A series of nanobody variants against CsgH

The target is CsgH, a curli-like amyloid fiber formation chaperone from an unclassified Caballeronia: MIAFSDVAVSFDVTSANGSIRVVPYVVSVYDTGLDYDLHVLKSGASGTSNVSQSGSLHLRGGESRAVSTLAVSSAKGEACKVSITLMQAGRVIRTVSTDCGTGSAYQATR

Our starting nanobody, numbered sequentially rather than by an antibody scheme, is: QWQLVESGGGLVQAGGSLRLSCTASGFTGSFLYSGWYRQTAGNEREWVAFIIAGGATRYADSVKGRFTISRDNAKNTVYLQMNSLKPEDTAVYYCAAQPRGQVTKSWGQGTPVTVSS

In silico complex, binder last:
């Protein structure tokens, strides 16, 4: 069974041409399978949008894997948040979020 | 461009100790993954130990209990403390690391370790 501290996540967030591209990377210390829910939430004056994906990953210990690629439109002043929830056998192992607005920096939450 | 620089290898008698260092020269971020690998002549490079962001570690069975990986984030340096060395530990030791937000690992050039009986 995988513990919270046995996995780590980073987000590659890049922006260009009015679009934001988000690729989450996951690494585990153990060979394991995980399920994921990935959400991008944007909100601003024109309202909110929520884009989601789910799926499964198999990880070899010490191997970093790209989960998926999401692309969303970008606008100045819009709030944008990416969250990934990792699960195993229906249990939440870890949720990590980051801001994805213009010039956003990677951030992991515990 | 930044690079990984290993140091601390050399010749040591069986039962002895060495500490390998791997410094990320010219780098100012943090790492998702750092690890040590080793290679003997004619064989594939094998992992020895690694540490992920958050601090979790894993060791190959052949070194568990004898080797310890650790990280000094202020110095961007990963260490491998090797105790109770055996002739079978003779290899070229390589550092590898993956920065946060990067796809691929970067590798050092290797540091030779020879353990004599």

Every structure and binding effect here comes from computation, and none from measurement.

We begin in the binder's CDR2, with threonine in place of Gly54, which has no lasting contact with the target. This variant probably binds more strongly, and it becomes the running best. The threonine hydrogen-bonds to the backbone of target Ser5 and rests against Ser5 and Ala8, while binder Ile52 gains contacts with target Asp6 and Ala8. A small polar side chain seems to fill an unused space.

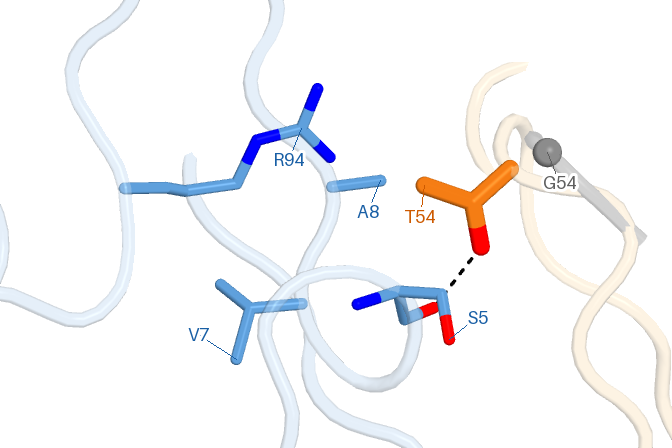
Threonine in place of Gly54 near target Ser5 and Ala8, with the old residue gray, the new one orange and the target blue. Only one of the repeated predictions is pictured each time, with dashes for its possible hydrogen bonds; the text counts only contacts that most of the models share.

Next, in CDR3, comes serine in place of Gly101, whose backbone hydrogen-bonds to target Ser10. The predicted outcome for binding is no real change, so glycine stays. The serine leans on target Tyr106, and the bond to Ser10 passes to the backbone of binder Arg100, which may even out the exchange.

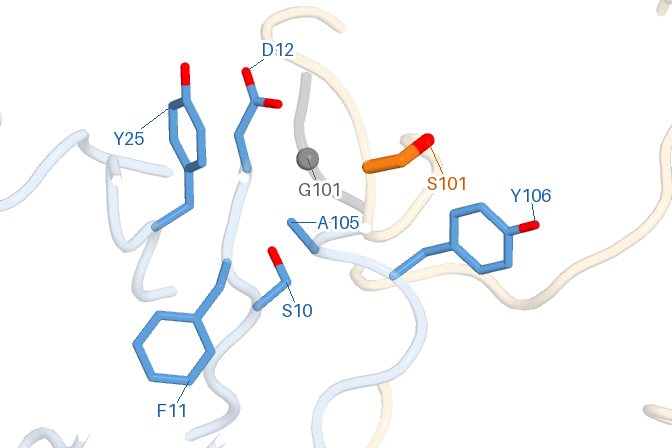
Serine in place of Gly101, with target Ser10 and Tyr106.

Now we put proline in place of binder Ala53, which only grazes target Ala8. Engineered into the running best, this mutation is predicted to loosen binding. Proline settles against Ala8, but binder Thr54 loses its own contact there, so the rigid ring may be displacing its neighbor.

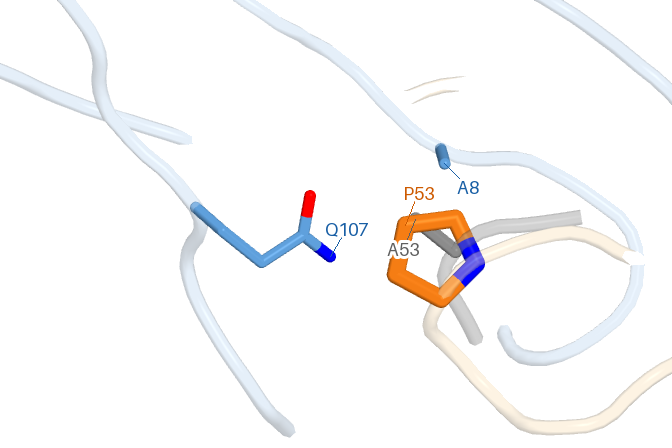
Proline in place of Ala53, with target Ala8 and Gln107.

Take histidine in place of binder Thr54, the residue that touches target Ser5 and Ala8. Computed binding is far down against the running best. No reliable bound structure emerges, so we can only infer that the ring is too bulky to stand in for threonine.

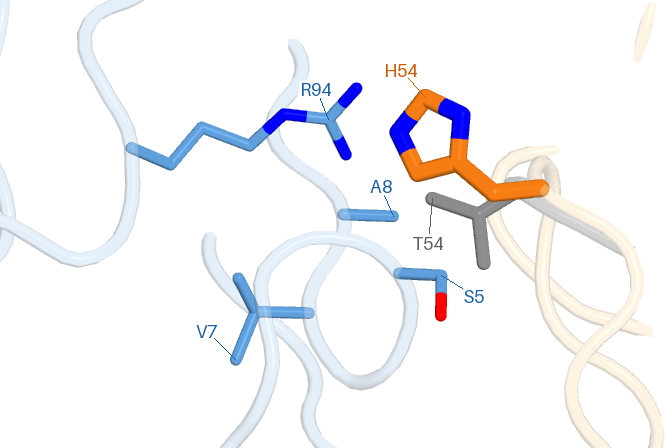
Histidine in place of Thr54, with target Ser5, Val7 and Ala8.

Then we have glutamate in place of binder Lys105, which hydrogen-bonds to the backbone of target Gly62. If tested, it should come out far behind the running best. Its placement on the target is uncertain, but glutamate cannot donate that hydrogen bond, and nearby target Glu63 may repel it.

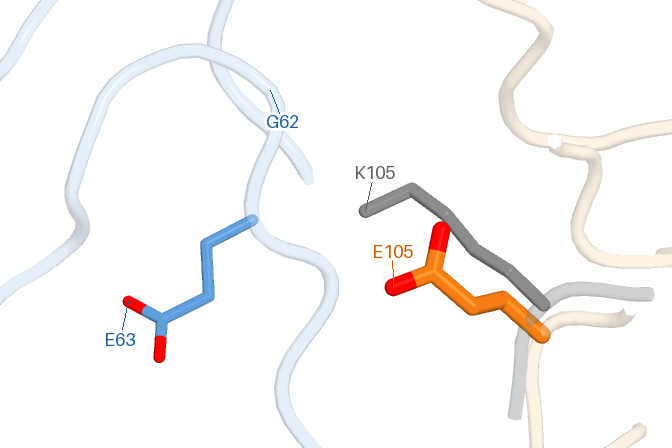
Glutamate in place of Lys105, with target Gly62 and Glu63.

We return to the glycine whose backbone bonds to target Ser10, with threonine in place of binder Gly101. Once it is introduced, the modelled interaction persists much as before, and we keep glycine. Threonine just brushes target Asp12, and the backbone of binder Arg100 again takes over the bond to Ser10, apparently compensating.

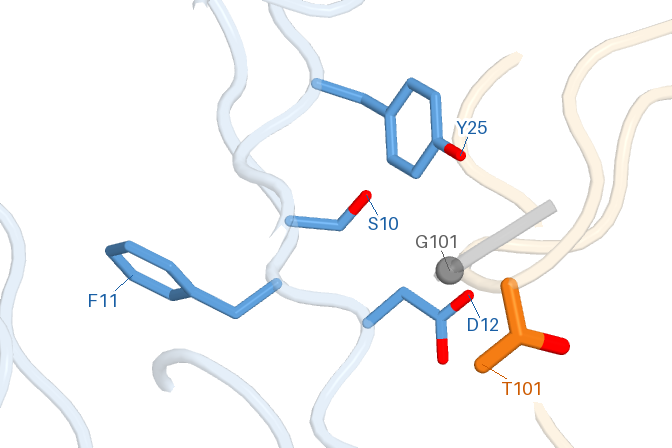
Threonine in place of Gly101, with target Ser10 and Asp12.

What about isoleucine in place of binder Thr54, the hydrogen-bond partner of target Ser5? This variant probably binds far less strongly, and it yields no trustworthy complex. Isoleucine is branched like threonine but is larger and lacks the hydroxyl, suggesting that size, the hydrogen bond or both matter here.

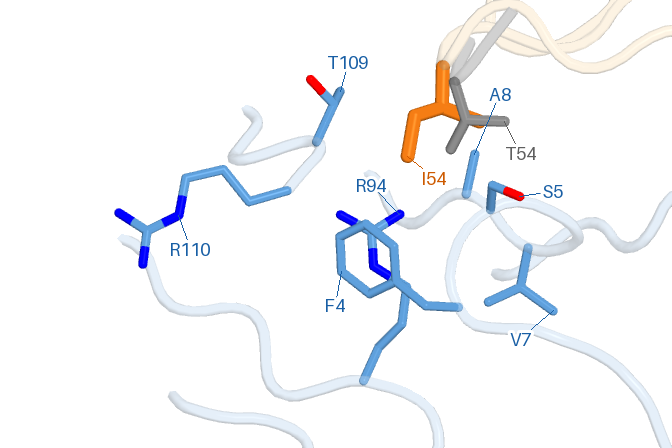
Isoleucine in place of Thr54, with target Ser5, Val7 and Ala8.

The next round puts asparagine in place of binder Arg100, which hydrogen-bonds to the backbone of target Val9 and lies against Ser10. The predicted outcome is an improvement, and Asn100 joins Thr54 in the running best. Asparagine keeps the Ser10 contact but gives up the hydrogen bond, so the contacts do not explain the gain.

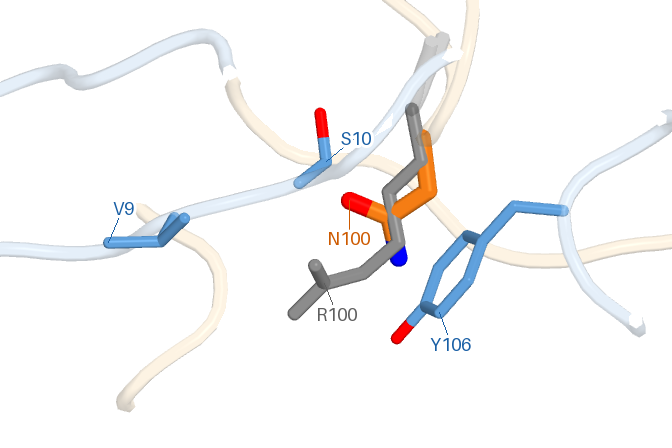
Asparagine in place of Arg100, with target Val9 and Ser10.

Now two CDR2 mutations come together: aspartate in place of Phe50 and histidine in place of Ile52. The phenylalanine covers target Val29, Gly61 and Gly62, and the isoleucine meets target Asp6, Val7, Ala8, Val27 and Val29. Built into the running best, the pair is expected to loosen binding greatly. No dependable bound arrangement appears. Polar groups probably suit this valine-rich patch poorly, though we cannot divide the blame between them.

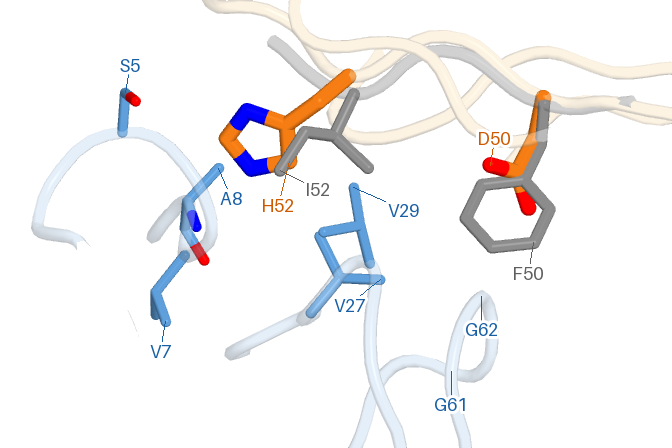
Aspartate in place of Phe50 and histidine in place of Ile52, overlaid on the earlier pose beside target Val7, Val27 and Val29.

Another pair is phenylalanine in place of Leu32, in CDR1, and valine in place of Ala56, in CDR2. The leucine sits on target Ala8, Val9, Ser10 and Val27, while the alanine skims target Ser5, Asp6 and Val29. Predicted binding is sharply down. Phenylalanine additionally reaches target Tyr25, Val26 and Ser64, and valine presses on Ser5 and Val29, but binder Ile52 loses target Ala8 and binder Asn100 loses target Ser10. Extra bulk at either site may push the neighbors out of position.

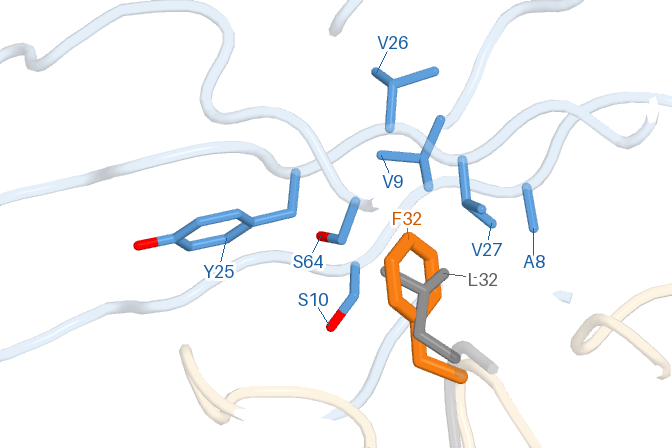
Phenylalanine in place of Leu32, with target Ala8, Tyr25, Val27 and Ser64.

Consider arginine in place of Gln102, a CDR3 residue that hardly reaches target Tyr25. In a test, it should come out level with the running best, so glutamine stays. Arginine makes the same faint contact, which probably gives its charge little to do.

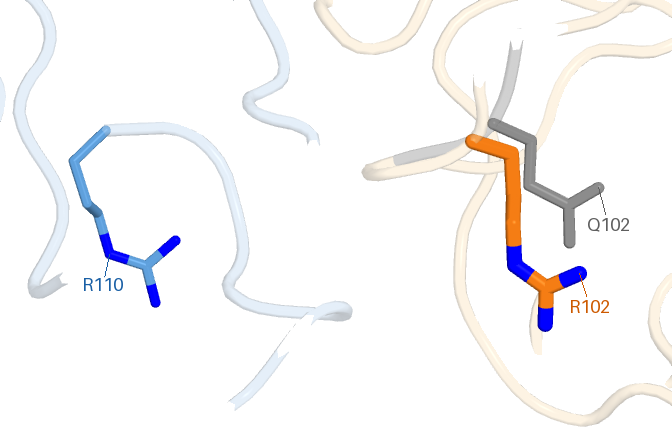
Arginine in place of Gln102, with target Arg110.

Next is tyrosine in place of binder Lys105, which now only brushes target Gly62 and Glu63. With this mutation, the computed interaction is essentially unaltered, and we retain lysine. Tyrosine finds no stable partner, and binder Arg58 loses touch with target Tyr30, at no apparent cost.

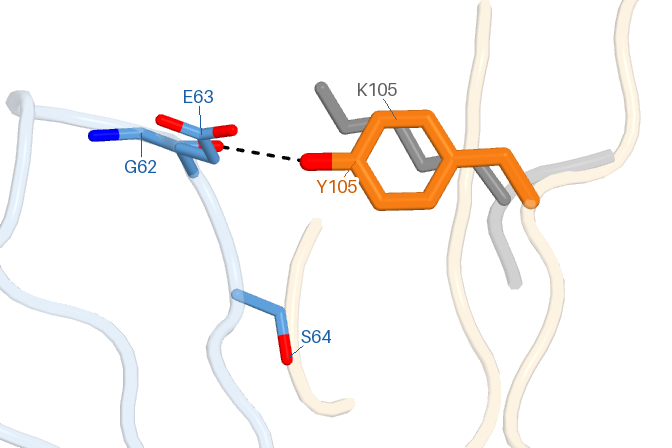
Tyrosine in place of Lys105, with target Gly62, Glu63 and Ser64.

We move to phenylalanine in place of binder Asn100, which rests on target Ser10. The variant probably binds about as strongly, and asparagine stays. The ring keeps Ser10 and adds target Gln107, while binder Ile52 and Thr54 both lose target Ala8, so gains and losses may cancel.

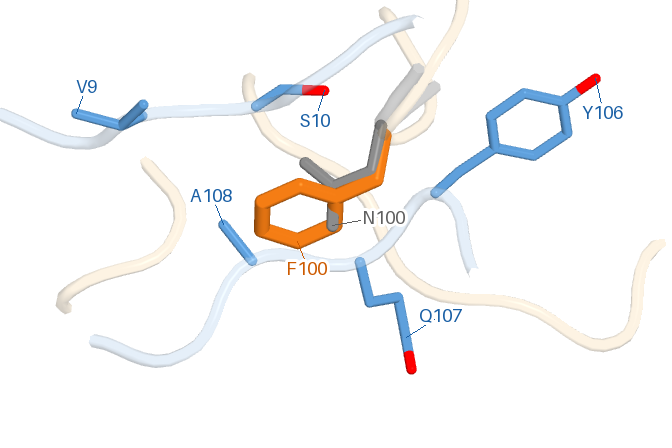
Phenylalanine in place of Asn100, with target Ser10 and Gln107.

Now try glutamine in place of binder Lys105, at the edge of target Gly62 and Glu63. The expected outcome for binding is a decline. Glutamine holds no steady contact, and binder Arg58 again loses target Tyr30. Tyrosine shows the same losses without the penalty, so neither these contacts nor the missing charge fully explains it.

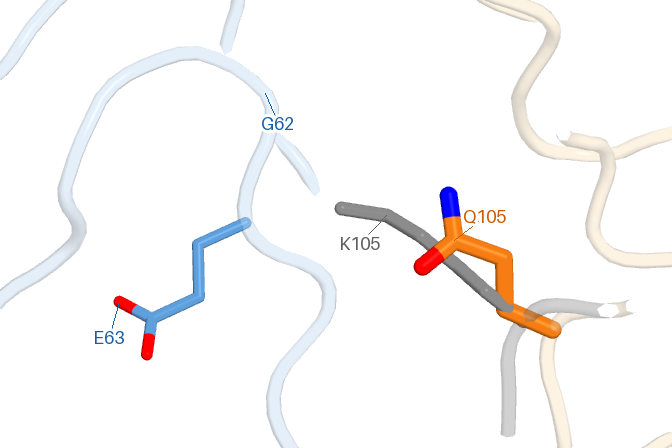
Glutamine in place of Lys105, with target Gly62 and Glu63.

This round has arginine in place of binder Ile52, which nestles among target Asp6, Val7, Ala8, Val27 and Val29. Placed in the running best, the mutation is predicted to loosen binding severely. There is no convincing complex to inspect, but burying a long, charged side chain among valines is likely to be costly.

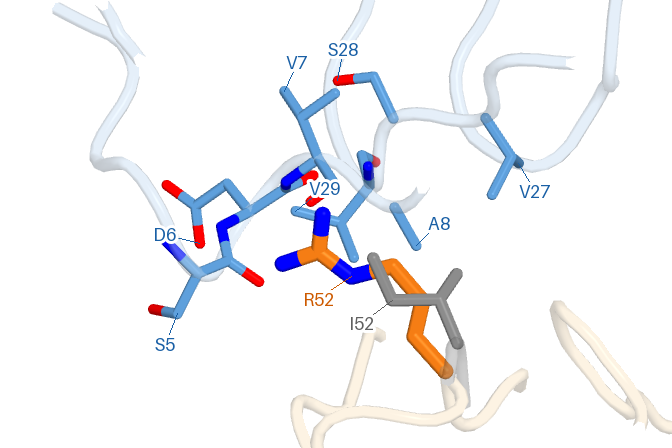
Arginine in place of Ile52, overlaid on the earlier pose beside target Val7, Val27 and Val29.

Over in CDR1, we put arginine in place of Tyr33, which lies against target Gly62. Modelled binding is flat against the running best, so tyrosine remains. Arginine hydrogen-bonds to the Gly62 backbone and touches target Glu63 and Ser64, perhaps just making up for the lost ring.

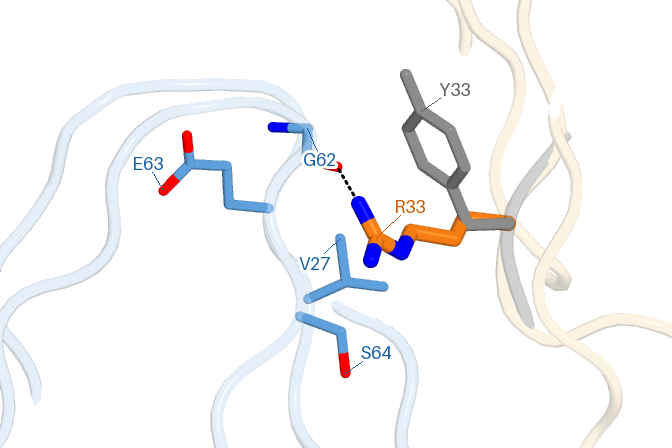
Arginine in place of Tyr33, with target Gly62, Glu63 and Ser64.

In CDR3, we combine alanine in place of Gln102 with proline in place of Val103. The glutamine grazes target Tyr25, and the valine sits against it. If tested, this pair should come out far ahead, and both mutations enter the running best. The contacts with Tyr25 look much the same, and binder Arg58 even loses its salt bridge to target Asp31, so contacts do not account for the gain. Proline may stiffen the loop in a useful shape, but neither mutation is tried alone.

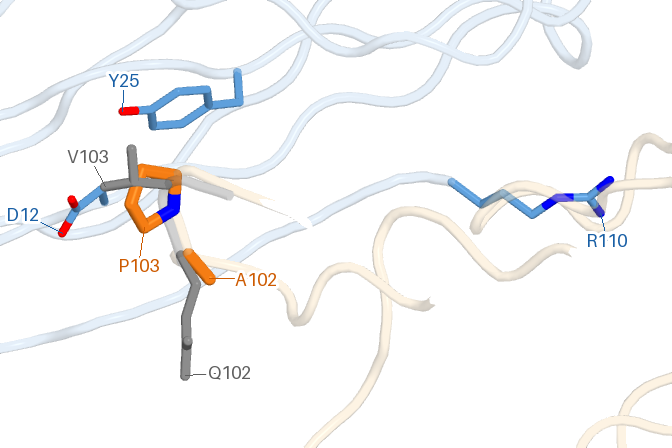
Alanine in place of Gln102 and proline in place of Val103, with target Asp12, Tyr25 and Arg110.

Then comes threonine in place of binder Ala56, which lightly touches target Ser5, Asp6 and Val29. Once it is introduced, the predicted interaction holds steady, and alanine stays. Threonine hydrogen-bonds to the Ser5 backbone and meets Val29, which may only repay the cost of stripping water from its hydroxyl.

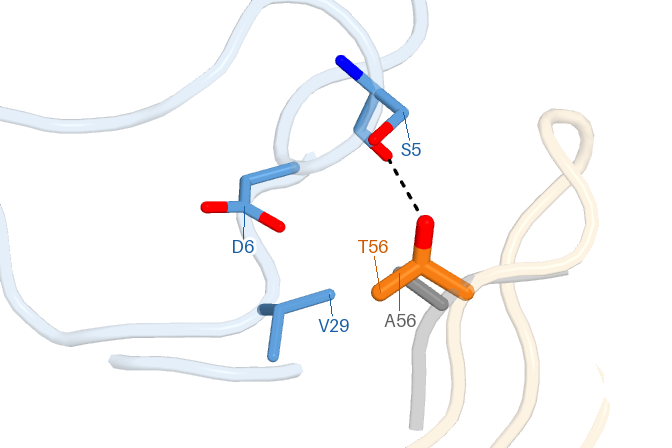
Threonine in place of Ala56, with target Ser5, Asp6 and Val29.

We turn to isoleucine in place of binder Tyr33, the ring resting on target Gly62. This variant probably binds as strongly as the running best, which we keep. Isoleucine also covers Gly62, although binder Thr54 loses target Ala8. An aromatic ring seems optional here.

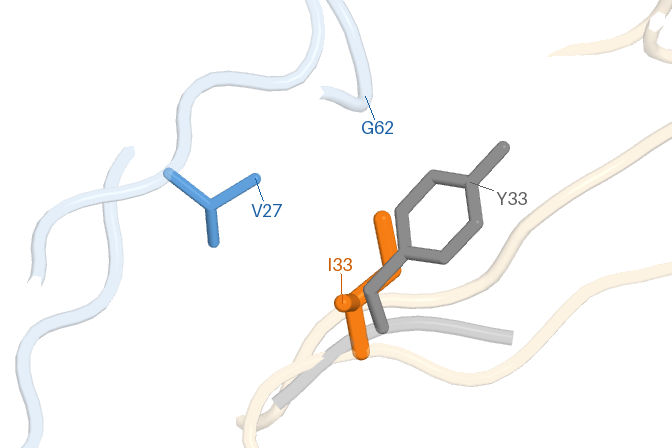
Isoleucine in place of Tyr33, with target Val27 and Gly62.

The best design overall carries Thr54, Asn100, Ala102 and Pro103. Its interface is modelled with confidence, and it is predicted to bind far better than the start. Its sequence is: QWQLVESGGGLVQAGGSLRLSCTASGFTGSFLYSGWYRQTAGNEREWVAFIIATGATRYADSVKGRFTISRDNAKNTVYLQMNSLKPEDTAVYYCAAQPNGAPTKSWGQGTPVTVSS

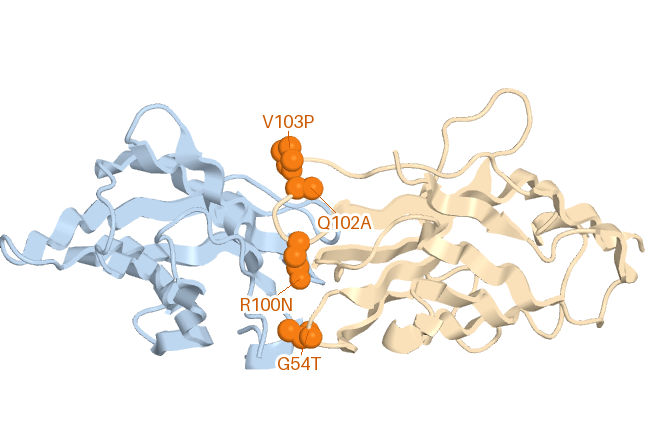
The whole final complex, with the target pale blue, the binder pale orange and the side chains that differ from the start as orange spheres.

So what does CsgH want from a binder? The predictions favor a hydrophobic center, with binder Leu32, Phe50 and Ile52 covering the target strands around Val7, Ala8, Val27 and Val29. Around it they favor hydrogen bonds: from binder Thr54, Arg58 and Lys105 to the target backbone at Ser5, Val29 and Gly62, from binder Gln98 to target Ser64, and from the backbone of binder Gly101 to target Ser10.

On the binder, position 54 does best with small, hydroxyl-bearing threonine, position 100 with asparagine or phenylalanine rather than arginine, and positions 102 and 103 with alanine and proline together beside target Tyr25. Binder positions 33 and 101 tolerate the alternatives tried. The predictions argue against charge in the hydrophobic center, histidine or isoleucine at 54, proline at 53, enlarging 32 and 56 together, and glutamate or glutamine at 105. Throughout, they seem to reward a side chain's fit with its neighbors more than added contact alone.